Antibody Fv variants against thioredoxin

The starting design is an antibody Fv modelled against thioredoxin from Obtectomera. All structures and binding effects here are computed, not measured: they come from scoring interfaces that a model generates.

Target sequence: MRIEQGYHPSSNTMAIHIKDAEDLKNRLTEAGEKLVVIDFMATWCGPCKMIGPKLEEMAGEMADSIVVLKVDVDECEDIATEYNINSMPTFVFVKSNKKLEEFAGANVDKLRQTILKHK

Starting design: VH: EVQLQESGPSLVKPSQTLSLTCSVTGVSISDFDLNWIRKFPGNKFEYMGYIDDDGDIYYNPSLKSRISFTRDTSKNQFYLKLNSVTTEDTATYYCAITSADIWGAGTTVTVSS VL: DVVMTQSPVSLPVSLGDQASISCRSSQSLTDSKGKTYLHWFLQKPGQSPKLLIYKAYWHFSGVPDRFSGSGSGTDFTFKISRVEAEDLGVYFCFQILQLPLTFGGGTKLEIK

Structure prediction before any mutation:
Amino acid sequence: MRIEQGYHPSSNTMAIHIKDAEDLKNRLTEAGEKLVVIDFMATWCGPCKMIGPKLEEMAGEMADSIVVLKVDVDECEDIATEYNINSMPTFVFVKSNKKLEEFAGANVDKLRQTILKHK
Amino acid sequence: EVQLQESGPSLVKPSQTLSLTCSVTGVSISDFDLNWIRKFPGNKFEYMGYIDDDGDIYYNPSLKSRISFTRDTSKNQFYLKLNSVTTEDTATYYCAITSADIWGAGTTVTVSS
Amino acid sequence: DVVMTQSPVSLPVSLGDQASISCRSSQSLTDSKGKTYLHWFLQKPGQSPKLLIYKAYWHFSGVPDRFSGSGSGTDFTFKISRVEAEDLGVYFCFQILQLPLTFGGGTKLEIK
Repeated sequence: MRIEQGYHPSSNTMAIHIKDAEDLKNRLTEAGEKLVVIDFMATWCGPCKMIGPKLEEMAGEMADSIVVLKVDVDECEDIATEYNINSMPTFVFVKSNKKLEEFAGANVDKLRQTILKHK
Repeated sequence: EVQLQESGPSLVKPSQTLSLTCSVTGVSISDFDLNWIRKFPGNKFEYMGYIDDDGDIYYNPSLKSRISFTRDTSKNQFYLKLNSVTTEDTATYYCAITSADIWGAGTTVTVSS
Repeated sequence: DVVMTQSPVSLPVSLGDQASISCRSSQSLTDSKGKTYLHWFLQKPGQSPKLLIYKAYWHFSGVPDRFSGSGSGTDFTFKISRVEAEDLGVYFCFQILQLPLTFGGGTKLEIK
């Protein structure tokens, strides 16, 4: 779909589902100076299903300044272990490969404010 | 955020039909599995069944076809009917979403003459 | 139906103690991929059940780190590392592997 910026596999417009640890590393690098929001989730997690669409909506609204990466803890157990994730959803905020903040829980207002703070 | 609230009669006579309503706010029930669960005196829970997001239904065989579920997605409500009640149906009735992630507060129903 | 057995029935503690609750199932709740289909919840008098632990290990939203779950197969444990007054109530395990979902008999956590 897209021109120069899609030289890696083309991203979906709203959120990118991470396949493995190498994929995450590549996506963090590709994000450049954009804020990366990593959404640690599971398909069986009710609160994850409730907040996920809202985060995707924010990604669309702020596409020029943020990138949303989704990590399914069942598919990517090694990533979840590396980040010490034991609660879902957990959001980790990264910019230029530097972790800025993280929090757990499906609080939409906190999610929006944290994105605005760091973008 | 998501809230479930059960409503209906607190007292029902034996042989009557128990009808309960689960009212949901914060999400559309068409996107989630919805469950009925009851708690008997003595901390004993019984799973009654579900209606899934596609409208397909499971009933616990223990209820022997006395039970039916319906829903009204325009009102965001989920309904239970339990026919031919006896005193053994006295319980607190809960609705819950997904695989019982979030529960309502429950409504206590006494079956008594 | 999968039979779920909890012990103890009552667990008296002092505030600050560790608490450990056992749940056993009549058949394995762990699938061939290693996923475990057991949840833990707490019910306080007059309140709705509150889910604490998904799938043996994962915290529900907002659950403090002092709560943990462990186990696989047919043996599962729920622990509180340091009991606080807000933790008192009745704890239940339940399995979500097979219909109908089935529940343990509960463990009442109470002050000595």

HC and LC mark the binder's heavy and light chains, each numbered sequentially. HC V2, V27, F32, I97 and I102 gather around target M50. The second LC binding loop lies along target W44 and I85 to M88, while LC K35 pairs with target D74 and E77. Each variant is compared with the parent, the best design so far.

HC S99 has no steady contact, while LC H59 hydrogen-bonds to target N86 and S87 and rests against S87. What does HC S99T with LC H59G do?

Result: Computed binding goes up, and both replacements are kept. LC G59 bonds backbone to backbone with target N86 and M88, and LC S61 gains contacts with target M88 and P47. HC T99 only grazes target E4. Glycine may let the backbones fit more closely, though neither replacement is tested alone.

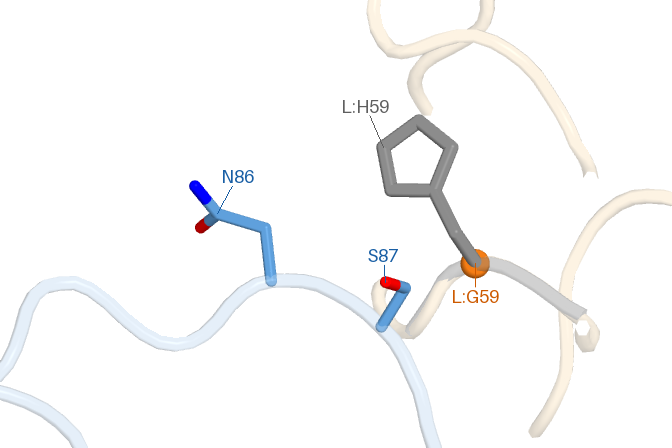
LC H59G near target N86 and S87, with the old binder laid onto the new pose (old side chain gray, new orange, target residues blue). Dashes in these pictures mark polar contacts in a single prediction; only those that persist from model to model count as bonds in the text.

LC Y57 just brushes target N86. How does LC Y57R fare?

Result: It comes out ahead in the prediction and becomes the parent. LC R57 hydrogen-bonds to target N86, probably because its long, flexible side chain can place a donor where tyrosine cannot.

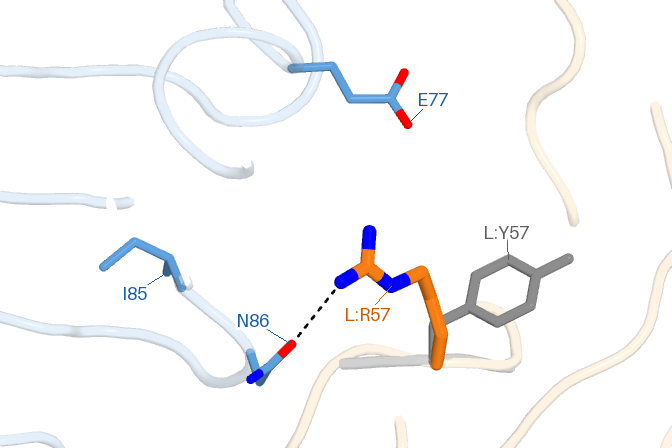
LC Y57R with target E77, I85 and N86.

LC K55 lies against target W44 and forms a salt bridge with target D74, while LC R57 bonds to target N86. What follows from LC K55E/R57Y?

Result: The variant scores far below the parent, with no reliable pose. Earlier designs dock with LC Y57, so suspicion falls mainly on LC K55E, which would put a negative charge near target D74.

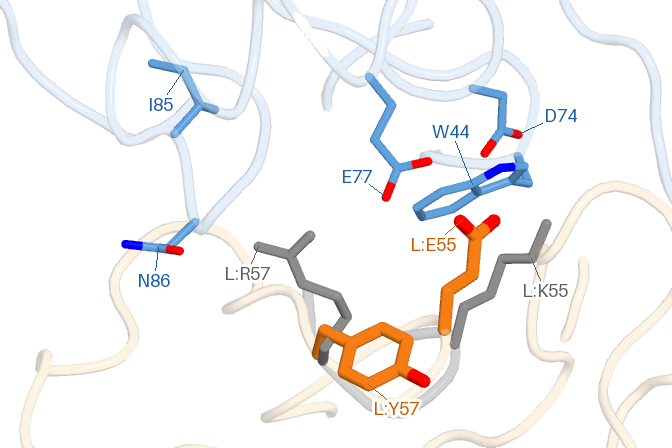
LC K55E/R57Y laid onto the parent's pose, with target W44, D74, E77, I85 and N86.

HC F32 touches target K49 and M50, HC Y50 meets target R2, and LC Y54 covers target W44 and C45. What about HC F32Y/Y50W with LC Y54R?

Result: Computed binding drops sharply, and the model cannot place the binder with confidence. Losing the aromatic ring beside target W44 is one plausible cause, but either larger HC ring could also interfere.

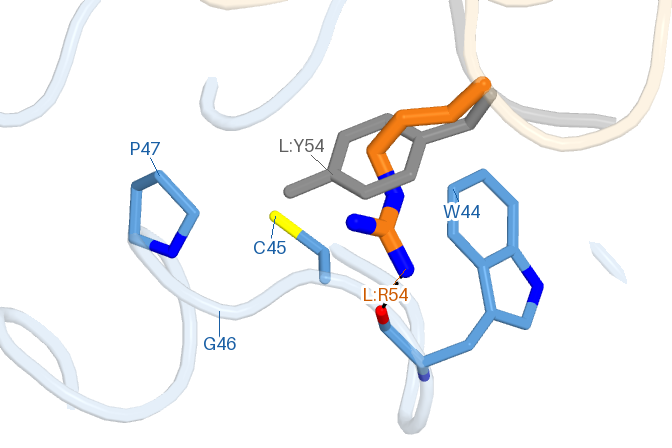
LC Y54R with target W44, C45, G46 and P47.

HC D53 makes no lasting contact. Does HC D53E change anything?

Result: It is predicted to be tolerated, with no clear gain, so the parent stays. The longer side chain reaches target K49 to form a salt bridge, but the bridge between HC D33 and target R2 disappears. The two effects may cancel.

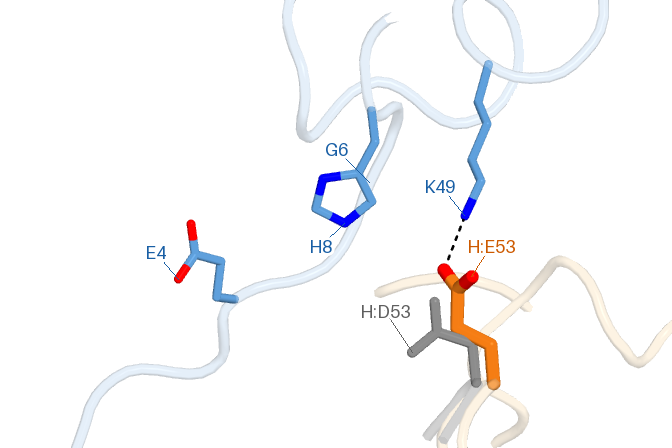
HC D53E with target E4, G6, H8 and K49.

LC W58 nestles among target W44, V73, I85, N86 and M88, while LC I96 skims target M1. How does LC W58V/I96G compare?

Result: It is a much poorer predicted binder and has no trustworthy pose. Valine is probably too small for the largely hydrophobic patch that tryptophan covers, although the glycine may contribute.

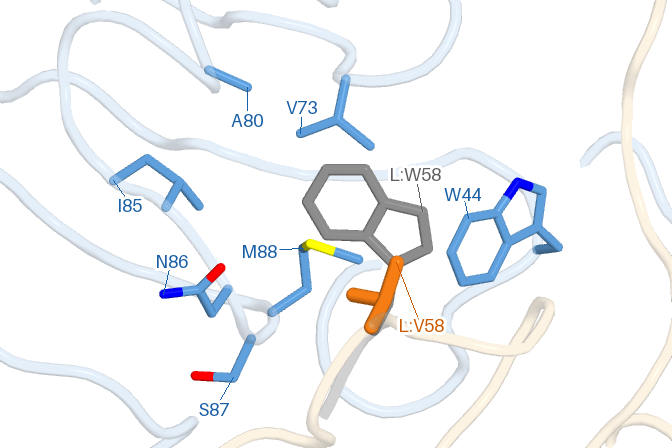
LC W58V laid onto the parent's pose, with target W44, V73, A80 and I85 to M88.

HC D33 forms a salt bridge with target R2, and LC W58 occupies the patch beside target W44. What happens with HC D33Y and LC W58M?

Result: The pair is predicted to be severely damaging, and the binder's placement is uncertain. Tyrosine lacks aspartate's charge and methionine lacks tryptophan's broad, flat face, so either could be responsible.

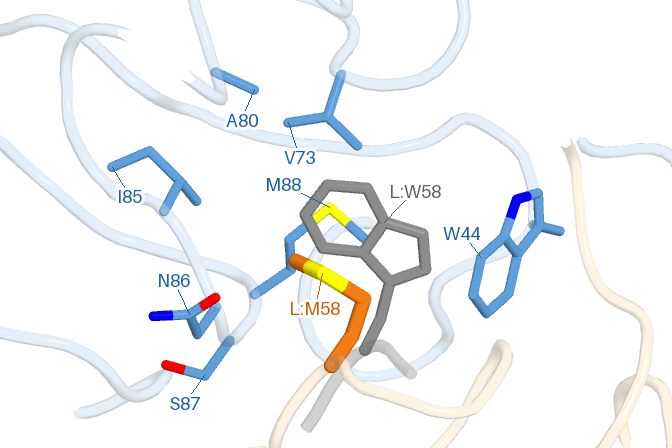
LC W58M with target W44, V73, A80 and I85 to M88.

HC S30 has no regular partner on the target. What is the effect of HC S30T?

Result: The variant scores about level with the parent and is not kept. HC T30 also finds no partner. The bridge from HC D33 to target R2 is lost, which suggests that it contributes little.

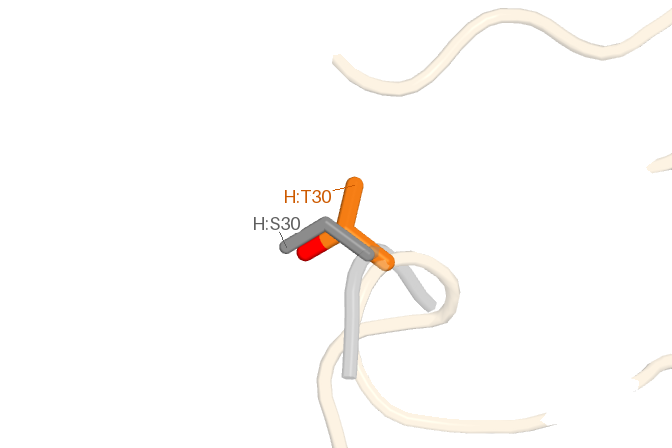
HC S30T, with no target residue close enough to draw.

HC D54 likewise lacks a steady contact. Where does HC D54E land?

Result: Computed binding is essentially unchanged, and the parent stays. The longer acid still engages nothing, which probably explains the tie.

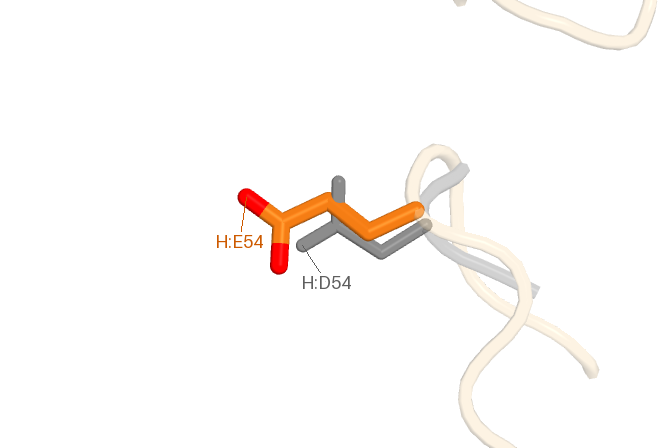
HC D54E, with no target residue near enough to show.

LC G59 bonds through its backbone to target N86 and M88. What does LC G59W bring?

Result: It comes out far behind in the prediction. The pose shifts, and LC W59 leans on target N86 and keeps that backbone bond but loses the one to M88. LC R57 also lets go of target N86, LC S61 of target P47, and HC D33 of target R2. Bulk here seems to disrupt the close backbone pairing.

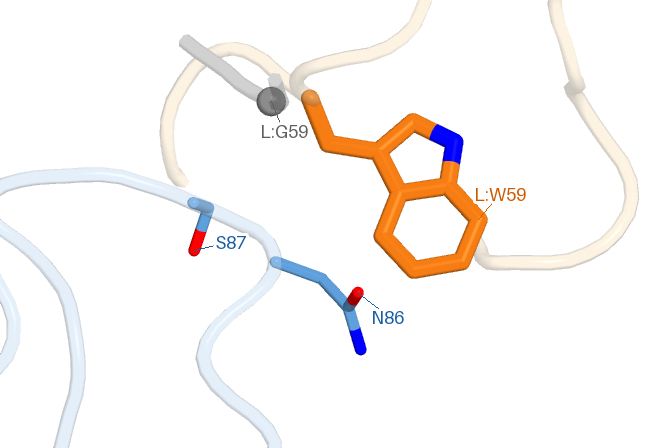
LC G59W with target N86 and S87.

HC T98 rests on target G46, and LC I96 lightly touches target M1. How does HC T98W with LC I96E turn out?

Result: Computed binding goes down steeply. In a shifted pose, HC W98 only grazes target Q5, and LC E96 skims target I3 to Q5. HC F32 loses target K49, HC I97 loses target M50, and HC D33 loses its salt bridge. The large ring may displace the HC, though its effect is not isolated.

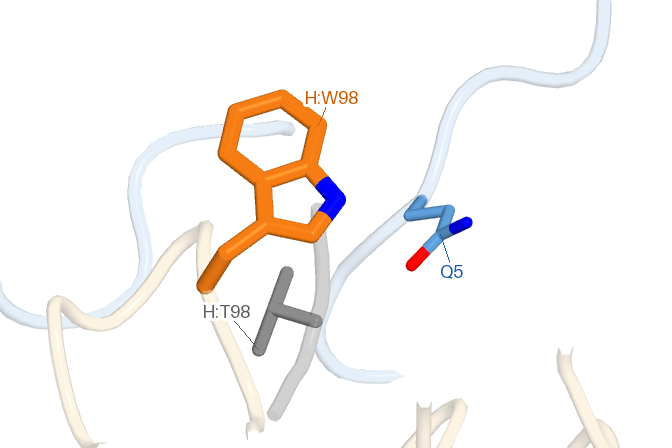
HC T98W near target Q5, with the old binder laid onto the new pose.

HC F32 contacts target K49 and M50, and LC K35 pairs with target D74. LC S61 touches target P47 and bonds to the backbone of target M88 and A106. What comes of HC F32I with LC K35R/S61T?

Result: The variant scores far below the parent, and no dependable pose emerges. Each replacement keeps the broad chemistry but alters shape, so at least one of these sites may need a precise fit.

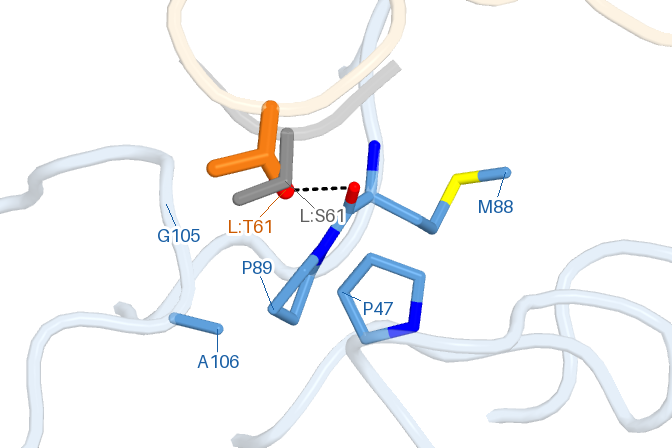
LC S61T with target P47, M88, P89, G105 and A106.

LC W58 spans target W44, V73, I85, N86 and M88. What does LC W58Y do?

Result: It is predicted to be highly damaging. LC Y58 misses target W44 but retains the other partners. Although LC Y54 gains target M88, LC K35 loses its bridge to target D74 and LC R57 its bond to target N86. Tryptophan's larger ring system appears both to fill the patch and to position nearby contacts.

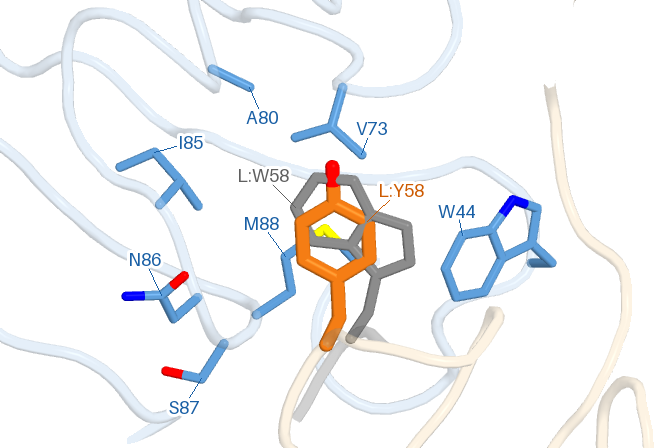
LC W58Y with target W44, V73, A80 and I85 to M88.

HC D53 and Y58 have no stable contacts, while HC T98 sits against target G46. How does HC D53E/Y58D/T98A fare?

Result: It is a better predicted binder, and all three replacements are kept. HC E53 bridges to target K49, HC D58 has no steady partner, and HC A98 scarcely reaches target G46. The bridges from HC D33 to target R2 and LC K55 to target D74 are lost. Since HC D53E alone is neutral, the gain presumably involves at least one companion, but the contacts do not explain how.

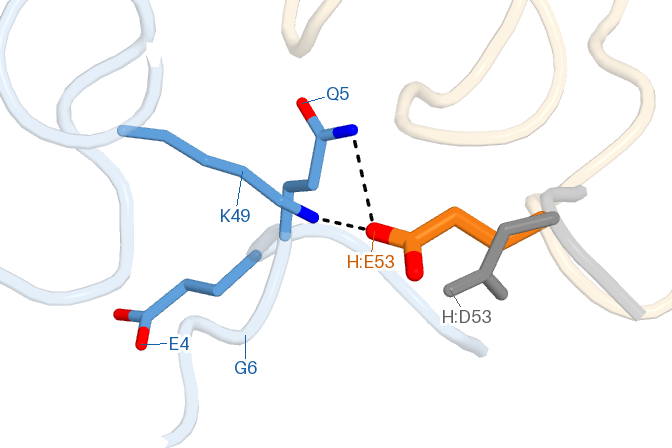
HC D53E with target E4, Q5, G6 and K49.

LC K55 lies against target W44, LC S61 engages target P47, M88 and A106, and LC Q98 has no steady partner. What about LC K55L/S61V/Q98R?

Result: Computed binding falls a long way. LC L55 still touches target W44, and LC R98 remains unengaged. LC V61 contacts target P47, G105 and A106 without serine's hydrogen bonds, and LC K35 loses its bridge to target E77. The missing polar contacts are a likely cause, though no single replacement can be blamed.

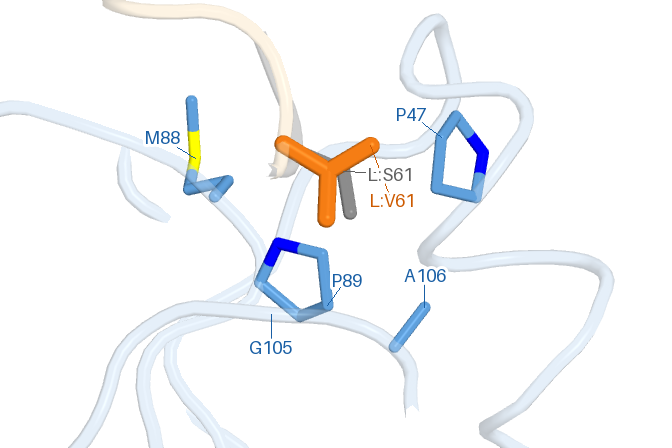
LC S61V with target P47, M88, P89, G105 and A106.

The best design overall carries HC D53E/Y58D/T98A/S99T and LC Y57R/H59G. It comes out far ahead of the start in the prediction, with a confidently modelled interface.

Final design: VH: EVQLQESGPSLVKPSQTLSLTCSVTGVSISDFDLNWIRKFPGNKFEYMGYIDEDGDIDYNPSLKSRISFTRDTSKNQFYLKLNSVTTEDTATYYCAIATADIWGAGTTVTVSS VL: DVVMTQSPVSLPVSLGDQASISCRSSQSLTDSKGKTYLHWFLQKPGQSPKLLIYKARWGFSGVPDRFSGSGSGTDFTFKISRVEAEDLGVYFCFQILQLPLTFGGGTKLEIK

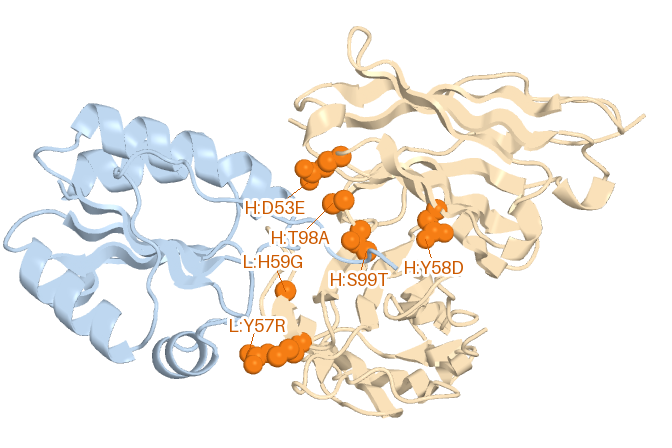
The final complex, with the target pale blue, the binder pale orange and side chains that differ from the start as orange spheres.

Against this target, the predictions favor an LC loop fitted closely along target I85 to M88. The clearest preferences are tryptophan at LC 58 for the hydrophobic patch, arginine at LC 57 for hydrogen bonding, and glycine at LC 59 for backbone pairing. Combined replacements give less direct support to a small hydroxyl side chain at LC 61, an aromatic ring at LC 54, and lysines at LC 35 and 55 near target D74. The favored design also surrounds target M50 with hydrophobic residues, including HC F32, and offers HC E53 to target K49, though that replacement alone brings no predicted gain.

The predictions argue against shrinking LC 58 or adding bulk at LC 59. More tentatively, they discourage an acid at LC 55, branched side chains at LC 61 and a large ring at HC 98.